The target was a bacterial protein containing a barstar (barnase inhibitor) domain. The site was a mostly helical surface with some adjoining loop residues, and the binder was a nanobody of 121 residues.

Target sequence: MKGKKMIYDVNTLDIVGERKDGGLELYIISSGEMDDSPESQSLLLDKVENYLGYVSSSQFKEDFPNVAKDSIWIILKFEEEPPQLILELCEKIVPWAEDNGVKFITRIGK

Starting nanobody: QVQLVESGGGVVQPGRSLRLSCAASGFTSSAFKMGWYRQAPGKQRELVASIYPGGIGTYYADSVKGRFTISRDNSKNTMYLQMNSLKPEDTAVYYCAKGVYSGNFNIELVWGQGTQVTVSS

Predicted starting complex, target first:
Amino acid sequence: MKGKKMIYDVNTLDIVGERKDGGLELYIISSGEMDDSPESQSLLLDKVENYLGYVSSSQFKEDFPNVAKDSIWIILKFEEEPPQLILELCEKIVPWAEDNGVKFITRIGK
Amino acid sequence: QVQLVESGGGVVQPGRSLRLSCAASGFTSSAFKMGWYRQAPGKQRELVASIYPGGIGTYYADSVKGRFTISRDNSKNTMYLQMNSLKPEDTAVYYCAKGVYSGNFNIELVWGQGTQVTVSS
């Protein structure tokens, strides 16, 4: 339905980065223009849900046995400025991620 | 153990209302995305409405927008679907569902047994 943007592939982990402090960064990448339609909002939320599920799963513990859950960041990176409604949605994701023990960060630009 | 039990279905005339309930046990339903699905005879099961944690939002299929409202009561661990202005095409078995992470970045659905809604004159 939506094109092949990584953010709309809700069942994929886009990028993983390990921090020098031993923490882990899980990226959601929005590489093009993102609209604020209900469909796009739903896809973003579903992708966040999938990342949160992974972090709490036995698969995660096998993949990253030495990473503490409180040292995990989910980073939503927009290469282009998203609509204001999407930014407002991202603000609402922060407490959801915190309830799951994960920090949620939004970055715009490079 | 996760269990979902739907109730509130019945036979009603077009234009009337029904309220479906989904009693959840084995997990705290307010912490998860929950949804209502329906399956009419000979058709695939389709999403009707979903509700995300923390007041983030709700989603509705176009066919039910403005007529159906999804909600939850955290004190009863119960999700609801208020169905107003019912039409014959709303006739289906209605299921509540919860996502469960199944590995390989997939969410699988756990279903209740369903409750029949029939809209006919």

No experiment stands behind these structures or binding outcomes; all are predictions. Numbering runs sequentially along each chain and follows no antibody scheme.

In the starting model, K33 of the binder's CDR1 formed a salt bridge with target D46. In CDR2, Y52, P53 and I56 lay over target S42, L45, D46, K92 and W96. CDR3 brought Y101, N104, F105 and I107 against the target's N11 to L13 loop and the stretch from N50 to Q59. Each trial was made on, and compared with, the best design so far, the incumbent.

Trial 1 changed Y to N at position 101, and with it in place the target was predicted to be engaged far worse than by the incumbent. The CDR3 tyrosine had rested against target G53, Y54 and S57 and hydrogen bonded to Q59. The variant could not be placed reliably, probably because asparagine, though able to hydrogen bond, has neither the ring's surface nor its reach.

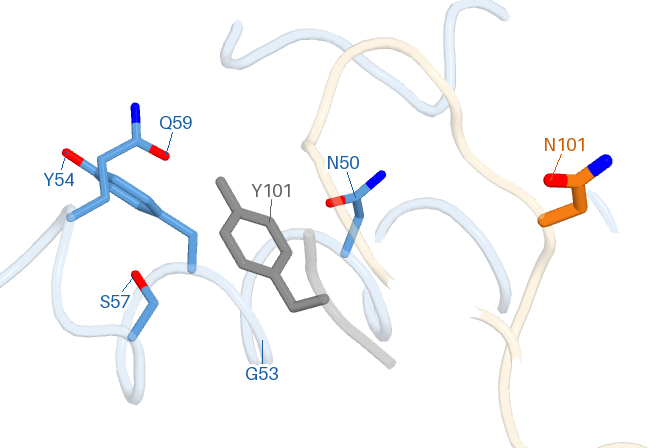
Y to N at position 101, with the old side chain gray, the new one orange, and target G53, Y54, S57 and Q59 blue. Dashes in these pictures mark polar contacts in a single prediction; only those that persist from model to model count as bonds in the text.

Carrying Y to T at position 101, the binder of trial 2 was expected to attach far less firmly. No dependable binding geometry emerged. Threonine is short and branches next to the backbone, so it presumably could not cover target G53 and Y54 while also reaching Q59.

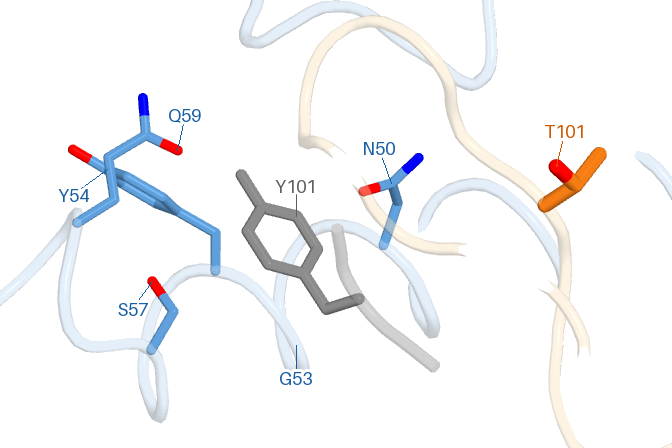
Y to T at position 101, beside target G53, Y54, S57 and Q59.

Trial 3 combined P to I at position 53 with F to K at position 105, and the computed affinity trailed the incumbent's by a wide margin. In CDR2, P53 had leaned on target W96, while F105 in CDR3 had nestled among target N11, T12, L13, N50, Y51 and Y54. Putting a charge in that uncharged niche would plausibly be costly, but the new pose was uncertain and either substitution could have done the damage.

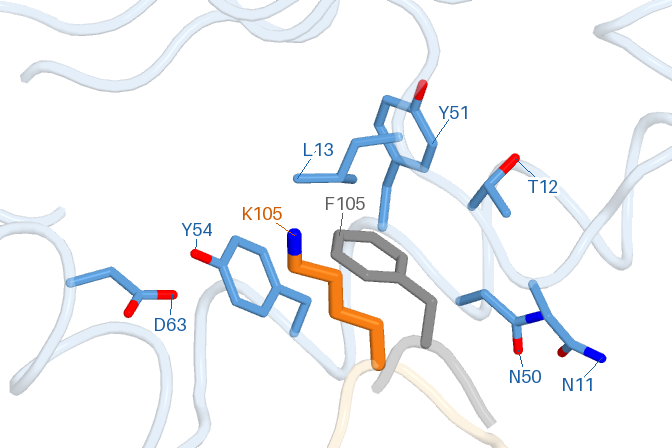
F to K at position 105, with target N11, T12, L13, N50, Y51, Y54 and D63.

Trial 4 introduced Y to I at position 52, and the nanobody was now predicted to bind more readily. This CDR2 tyrosine had hydrogen bonded to target S42 and D46 and touched L45, whereas isoleucine lay against K92 and W96. Binder K33 gained a salt bridge with target E49 and contact with L45 and W96, while binder I56 lost its hold on L45, K92 and W96. A compact hydrophobic side chain, with the rearrangement around it, seemed to outweigh the lost hydrogen bonds. This variant became the incumbent.

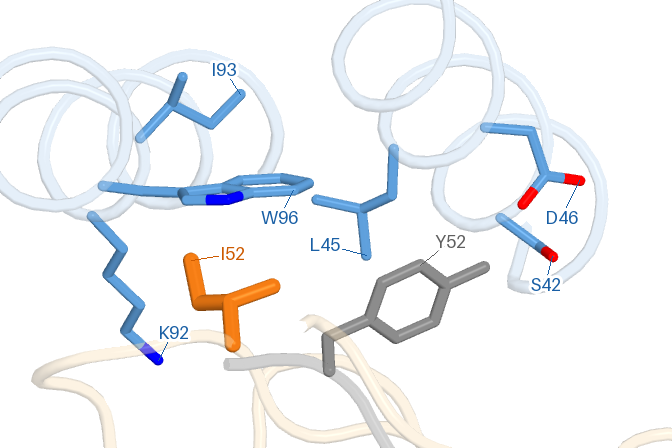
Y to I at position 52, among target S42, L45, D46, K92 and W96.

With N to G at position 104 in trial 5, modelled engagement of the target was far worse. In CDR3, N104 had hydrogen bonded to target Q59 through the backbone, which glycine could in principle still do, so that contact alone did not explain why no clear pose was found. Glycine may have left the loop too flexible.

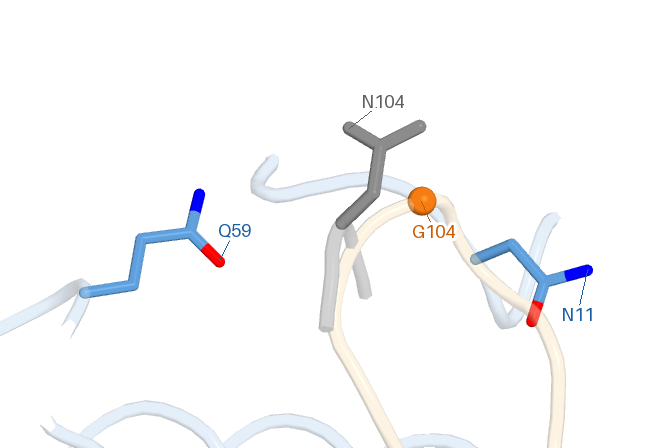
N to G at position 104, near target N11 and Q59.

In trial 6 the binder carried I to L at position 52 and I to S at position 107, and was expected to attach much less firmly. Binder I52 had touched target K92 and W96, and I107 in CDR3 had covered target E49 and N50. The replacements could not be located with confidence. Leucine moves the branch point and serine gives up most of the nonpolar surface, but their effects could not be separated.

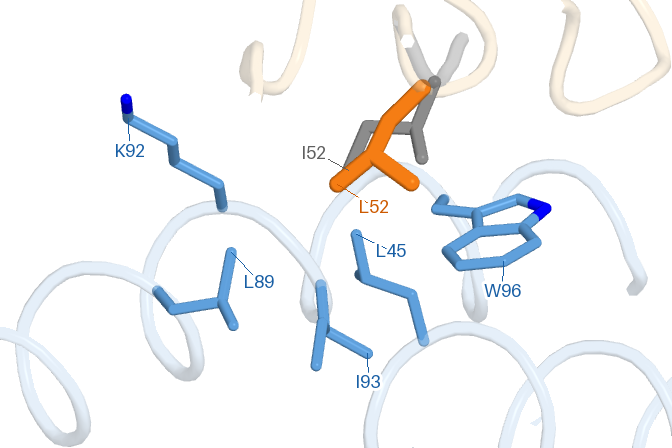
I to L at position 52, facing target L45, L89, K92, I93 and W96.

For F to M at position 105, in trial 7, the predicted affinity fell far below the incumbent's. Besides filling its niche between the target's loop and helix, F105 had made a backbone hydrogen bond to target N50. Methionine kept the hydrophobic character yet gave no convincing complex, suggesting that a flat, rigid ring mattered too.

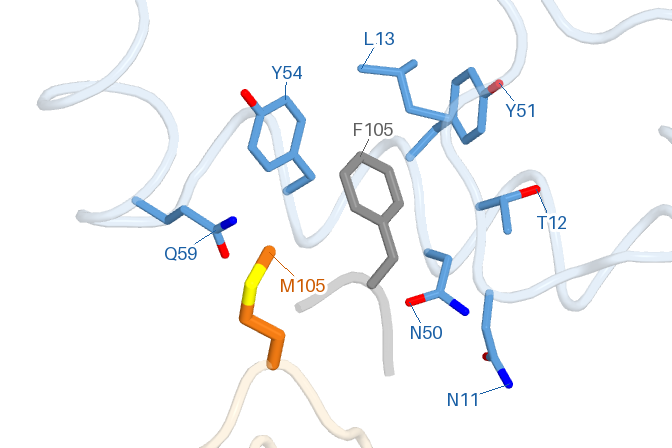
F to M at position 105, among target N11, T12, L13, N50, Y51 and Y54.

Trial 8 brought in S to F at position 50 and G to L at position 99, and the nanobody was computed to bind far less readily. Binder S50 in CDR2 had only grazed target L45, as G99 in CDR3 had grazed target E49. The larger residues yielded no trustworthy pose. One or both may have lacked room, since a light contact need not mean an empty pocket.

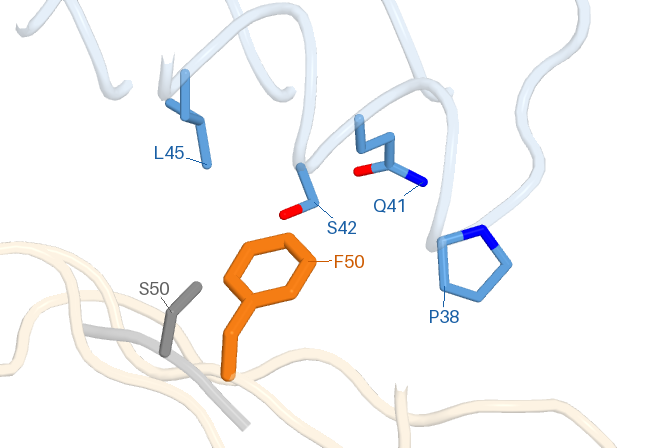
S to F at position 50, near target P38, Q41, S42 and L45.

With F to Y at position 105 and N to Y at position 106, in trial 9, the target was predicted to be engaged much more poorly. Both CDR3 residues had made backbone hydrogen bonds to target N50, and the variant's placement was unresolved. A hydroxyl in the phenylalanine's niche or a bulky ring next door could have disturbed the loop, though neither was tested alone.

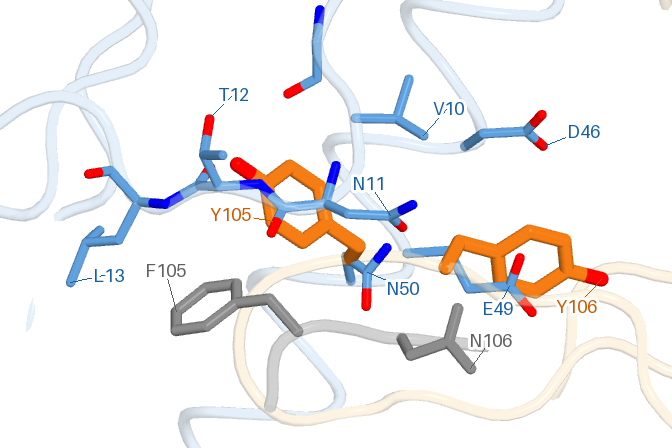
F to Y at position 105 and N to Y at position 106, with target D9 through L13, D46, E49 and N50.

Carrying P to L at position 53, the binder of trial 10 was expected to hold the target far less firmly. The proline ring had sat against target W96, and leucine produced no reliable arrangement in its place. It may have surrendered proline's restraint on CDR2 without fitting the tryptophan well enough to compensate.

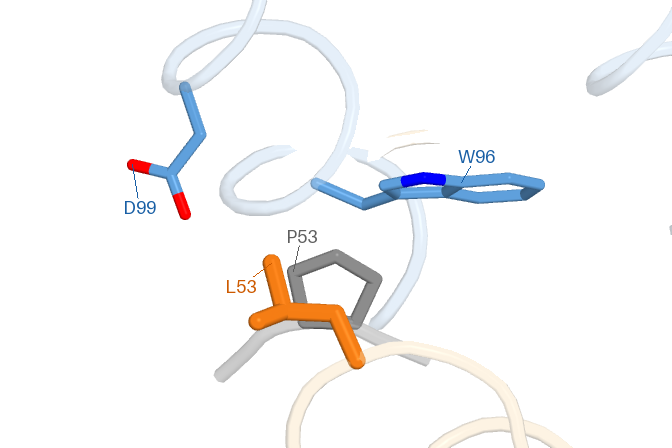
P to L at position 53, beside target W96 and D99.

In trial 11, Y to P at position 101 conferred a computed affinity far short of the incumbent's. No credible pose replaced the tyrosine's contacts with target G53, Y54, S57 and Q59. Proline probably could not span that surface, and may also have bent CDR3.

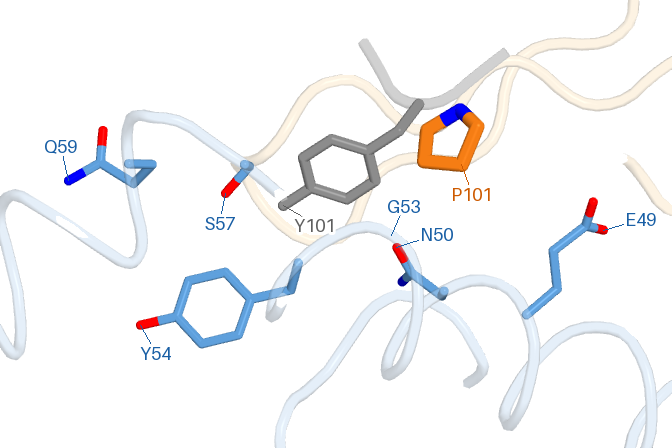
Y to P at position 101, with target G53, Y54, S57 and Q59.

Trial 12 substituted Y to F at position 101, and the nanobody was predicted to bind much less readily. Only the hydroxyl was removed, yet the pose became uncertain. This pointed to the hydrogen bond with target Q59, and together with the asparagine, threonine and proline variants it suggested that the position needed a polar tip held out at the length of a ring.

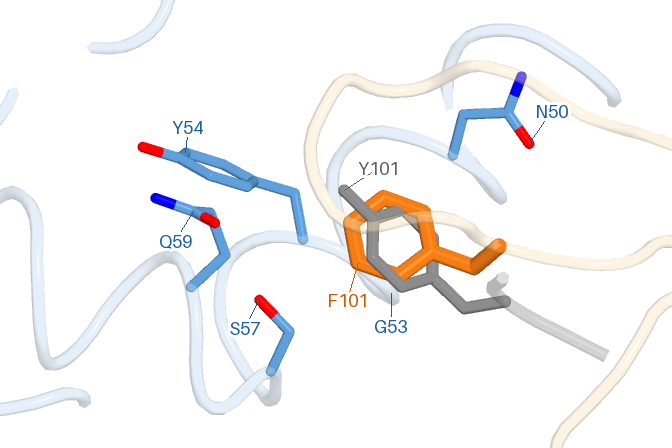
Y to F at position 101, beside target N50, G53, Y54, S57 and Q59.

With I to T at position 52 in trial 13, modelled engagement was far poorer than the incumbent's. Isoleucine had offered a nonpolar surface to target K92 and W96. Threonine keeps the branching but is smaller and carries a hydroxyl, and it gave no well-defined complex. That hydroxyl may have lacked the partners that the longer starting tyrosine could reach.

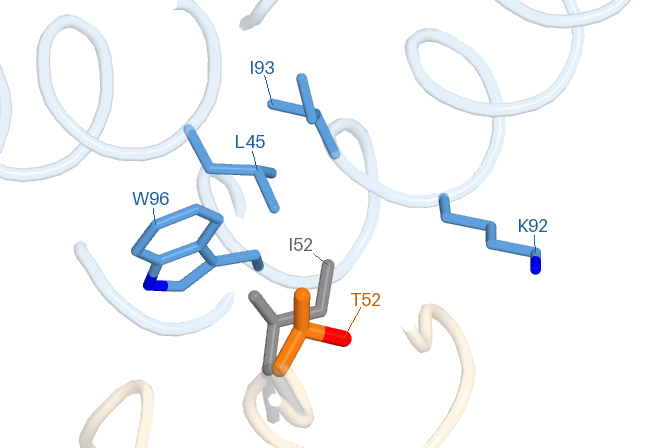
I to T at position 52, facing target L45, K92, I93 and W96.

In trial 14 the binder carried F to V at position 105 and was expected to attach far more weakly. The ring had bridged the target's N11 to L13 loop and N50, Y51 and Y54, while the valine variant had no secure placement. Valine was probably too short, and as with methionine, hydrophobicity alone appeared insufficient.

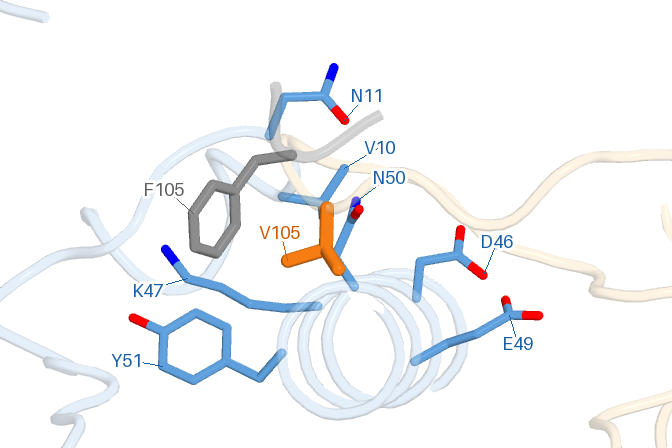
F to V at position 105, near target V10, N11, N50 and Y51.

Trial 15 changed P to Y at position 53, and the predicted affinity exceeded the incumbent's. Where proline had met only target W96, tyrosine lay against P95, W96 and D99 and hydrogen bonded to the P95 backbone. The pose shifted, and in CDR1, S29 gained a hydrogen bond to target N100, while S30 gained one to D99 and a backbone hydrogen bond to W96. Binder K33 gave up its contacts with target L45 and E49, including the E49 salt bridge. A broad ring with a polar tip apparently suited this helix in a way leucine had not. The variant, retaining I52, became the incumbent.

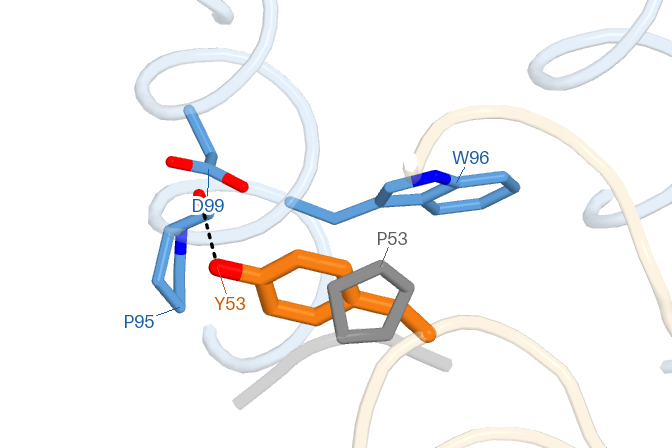
P to Y at position 53, beside target P95, W96 and D99.

Trial 16 paired I to V at position 52 with I to V at position 56, and the nanobody was computed to bind more readily. In the incumbent's shifted pose, I52 had touched target L45 and W96, and I56 was back against L45, K92 and W96. Afterwards V52 kept W96, and V56 kept L45 and K92. Lost contacts do not in themselves explain a gain; perhaps the smaller residues eased crowding in CDR2. Neither could be credited alone, and both were carried forward.

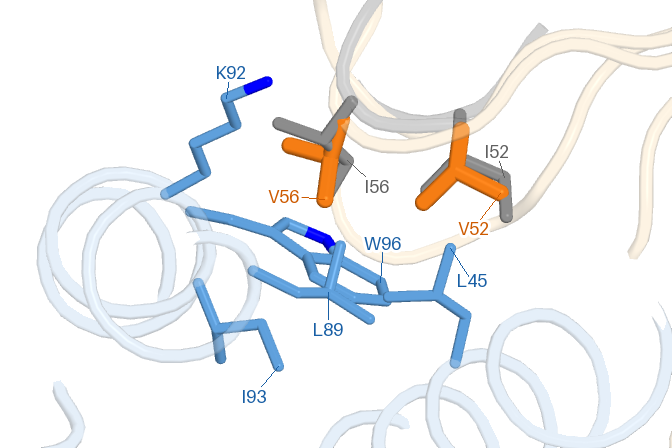
I to V at positions 52 and 56, facing target L45, L89, K92, I93 and W96.

The design from trial 16 was the best overall and was predicted to bind far better than the start, with a confidently modelled interface. It differed only in CDR2, by Y to V at position 52, P to Y at position 53 and I to V at position 56.

Final nanobody: QVQLVESGGGVVQPGRSLRLSCAASGFTSSAFKMGWYRQAPGKQRELVASIVYGGVGTYYADSVKGRFTISRDNSKNTMYLQMNSLKPEDTAVYYCAKGVYSGNFNIELVWGQGTQVTVSS

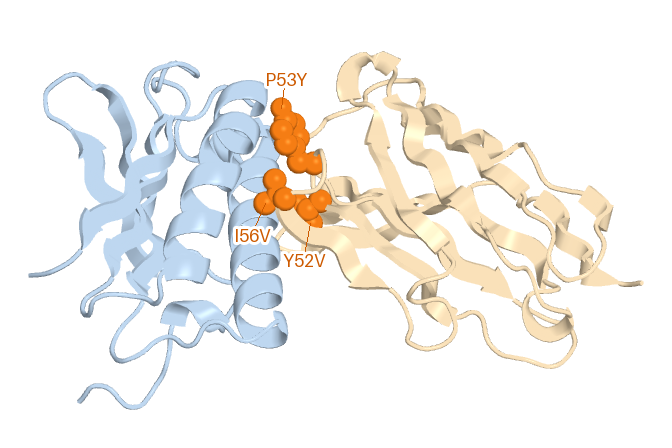
The whole final complex, with the target pale blue, the binder pale orange and the side chains that differ from the start as orange spheres.

Against this target, the predictions favored compact, branched, nonpolar side chains at binder positions 52 and 56, over target L45, K92 and W96, and a tyrosine at 53 along target P95, W96 and D99. In the preferred pose, the small polar S29 and S30 of CDR1 hydrogen bonded around target D99 and N100, and K33 paired with target D46, although these positions were never varied. In CDR3 the predictions favored keeping Y101 with its hydroxyl for target Q59, N104 rather than glycine, and the F105 ring between the target's loop and helix. They argued against threonine at 52, leucine at 53, aliphatic residues at 105 and every replacement tried at 101. Added bulk at 50, 99 or 106, lysine or tyrosine at 105, and serine at 107 also looked unfavorable, with less certainty because each was tried only alongside another substitution.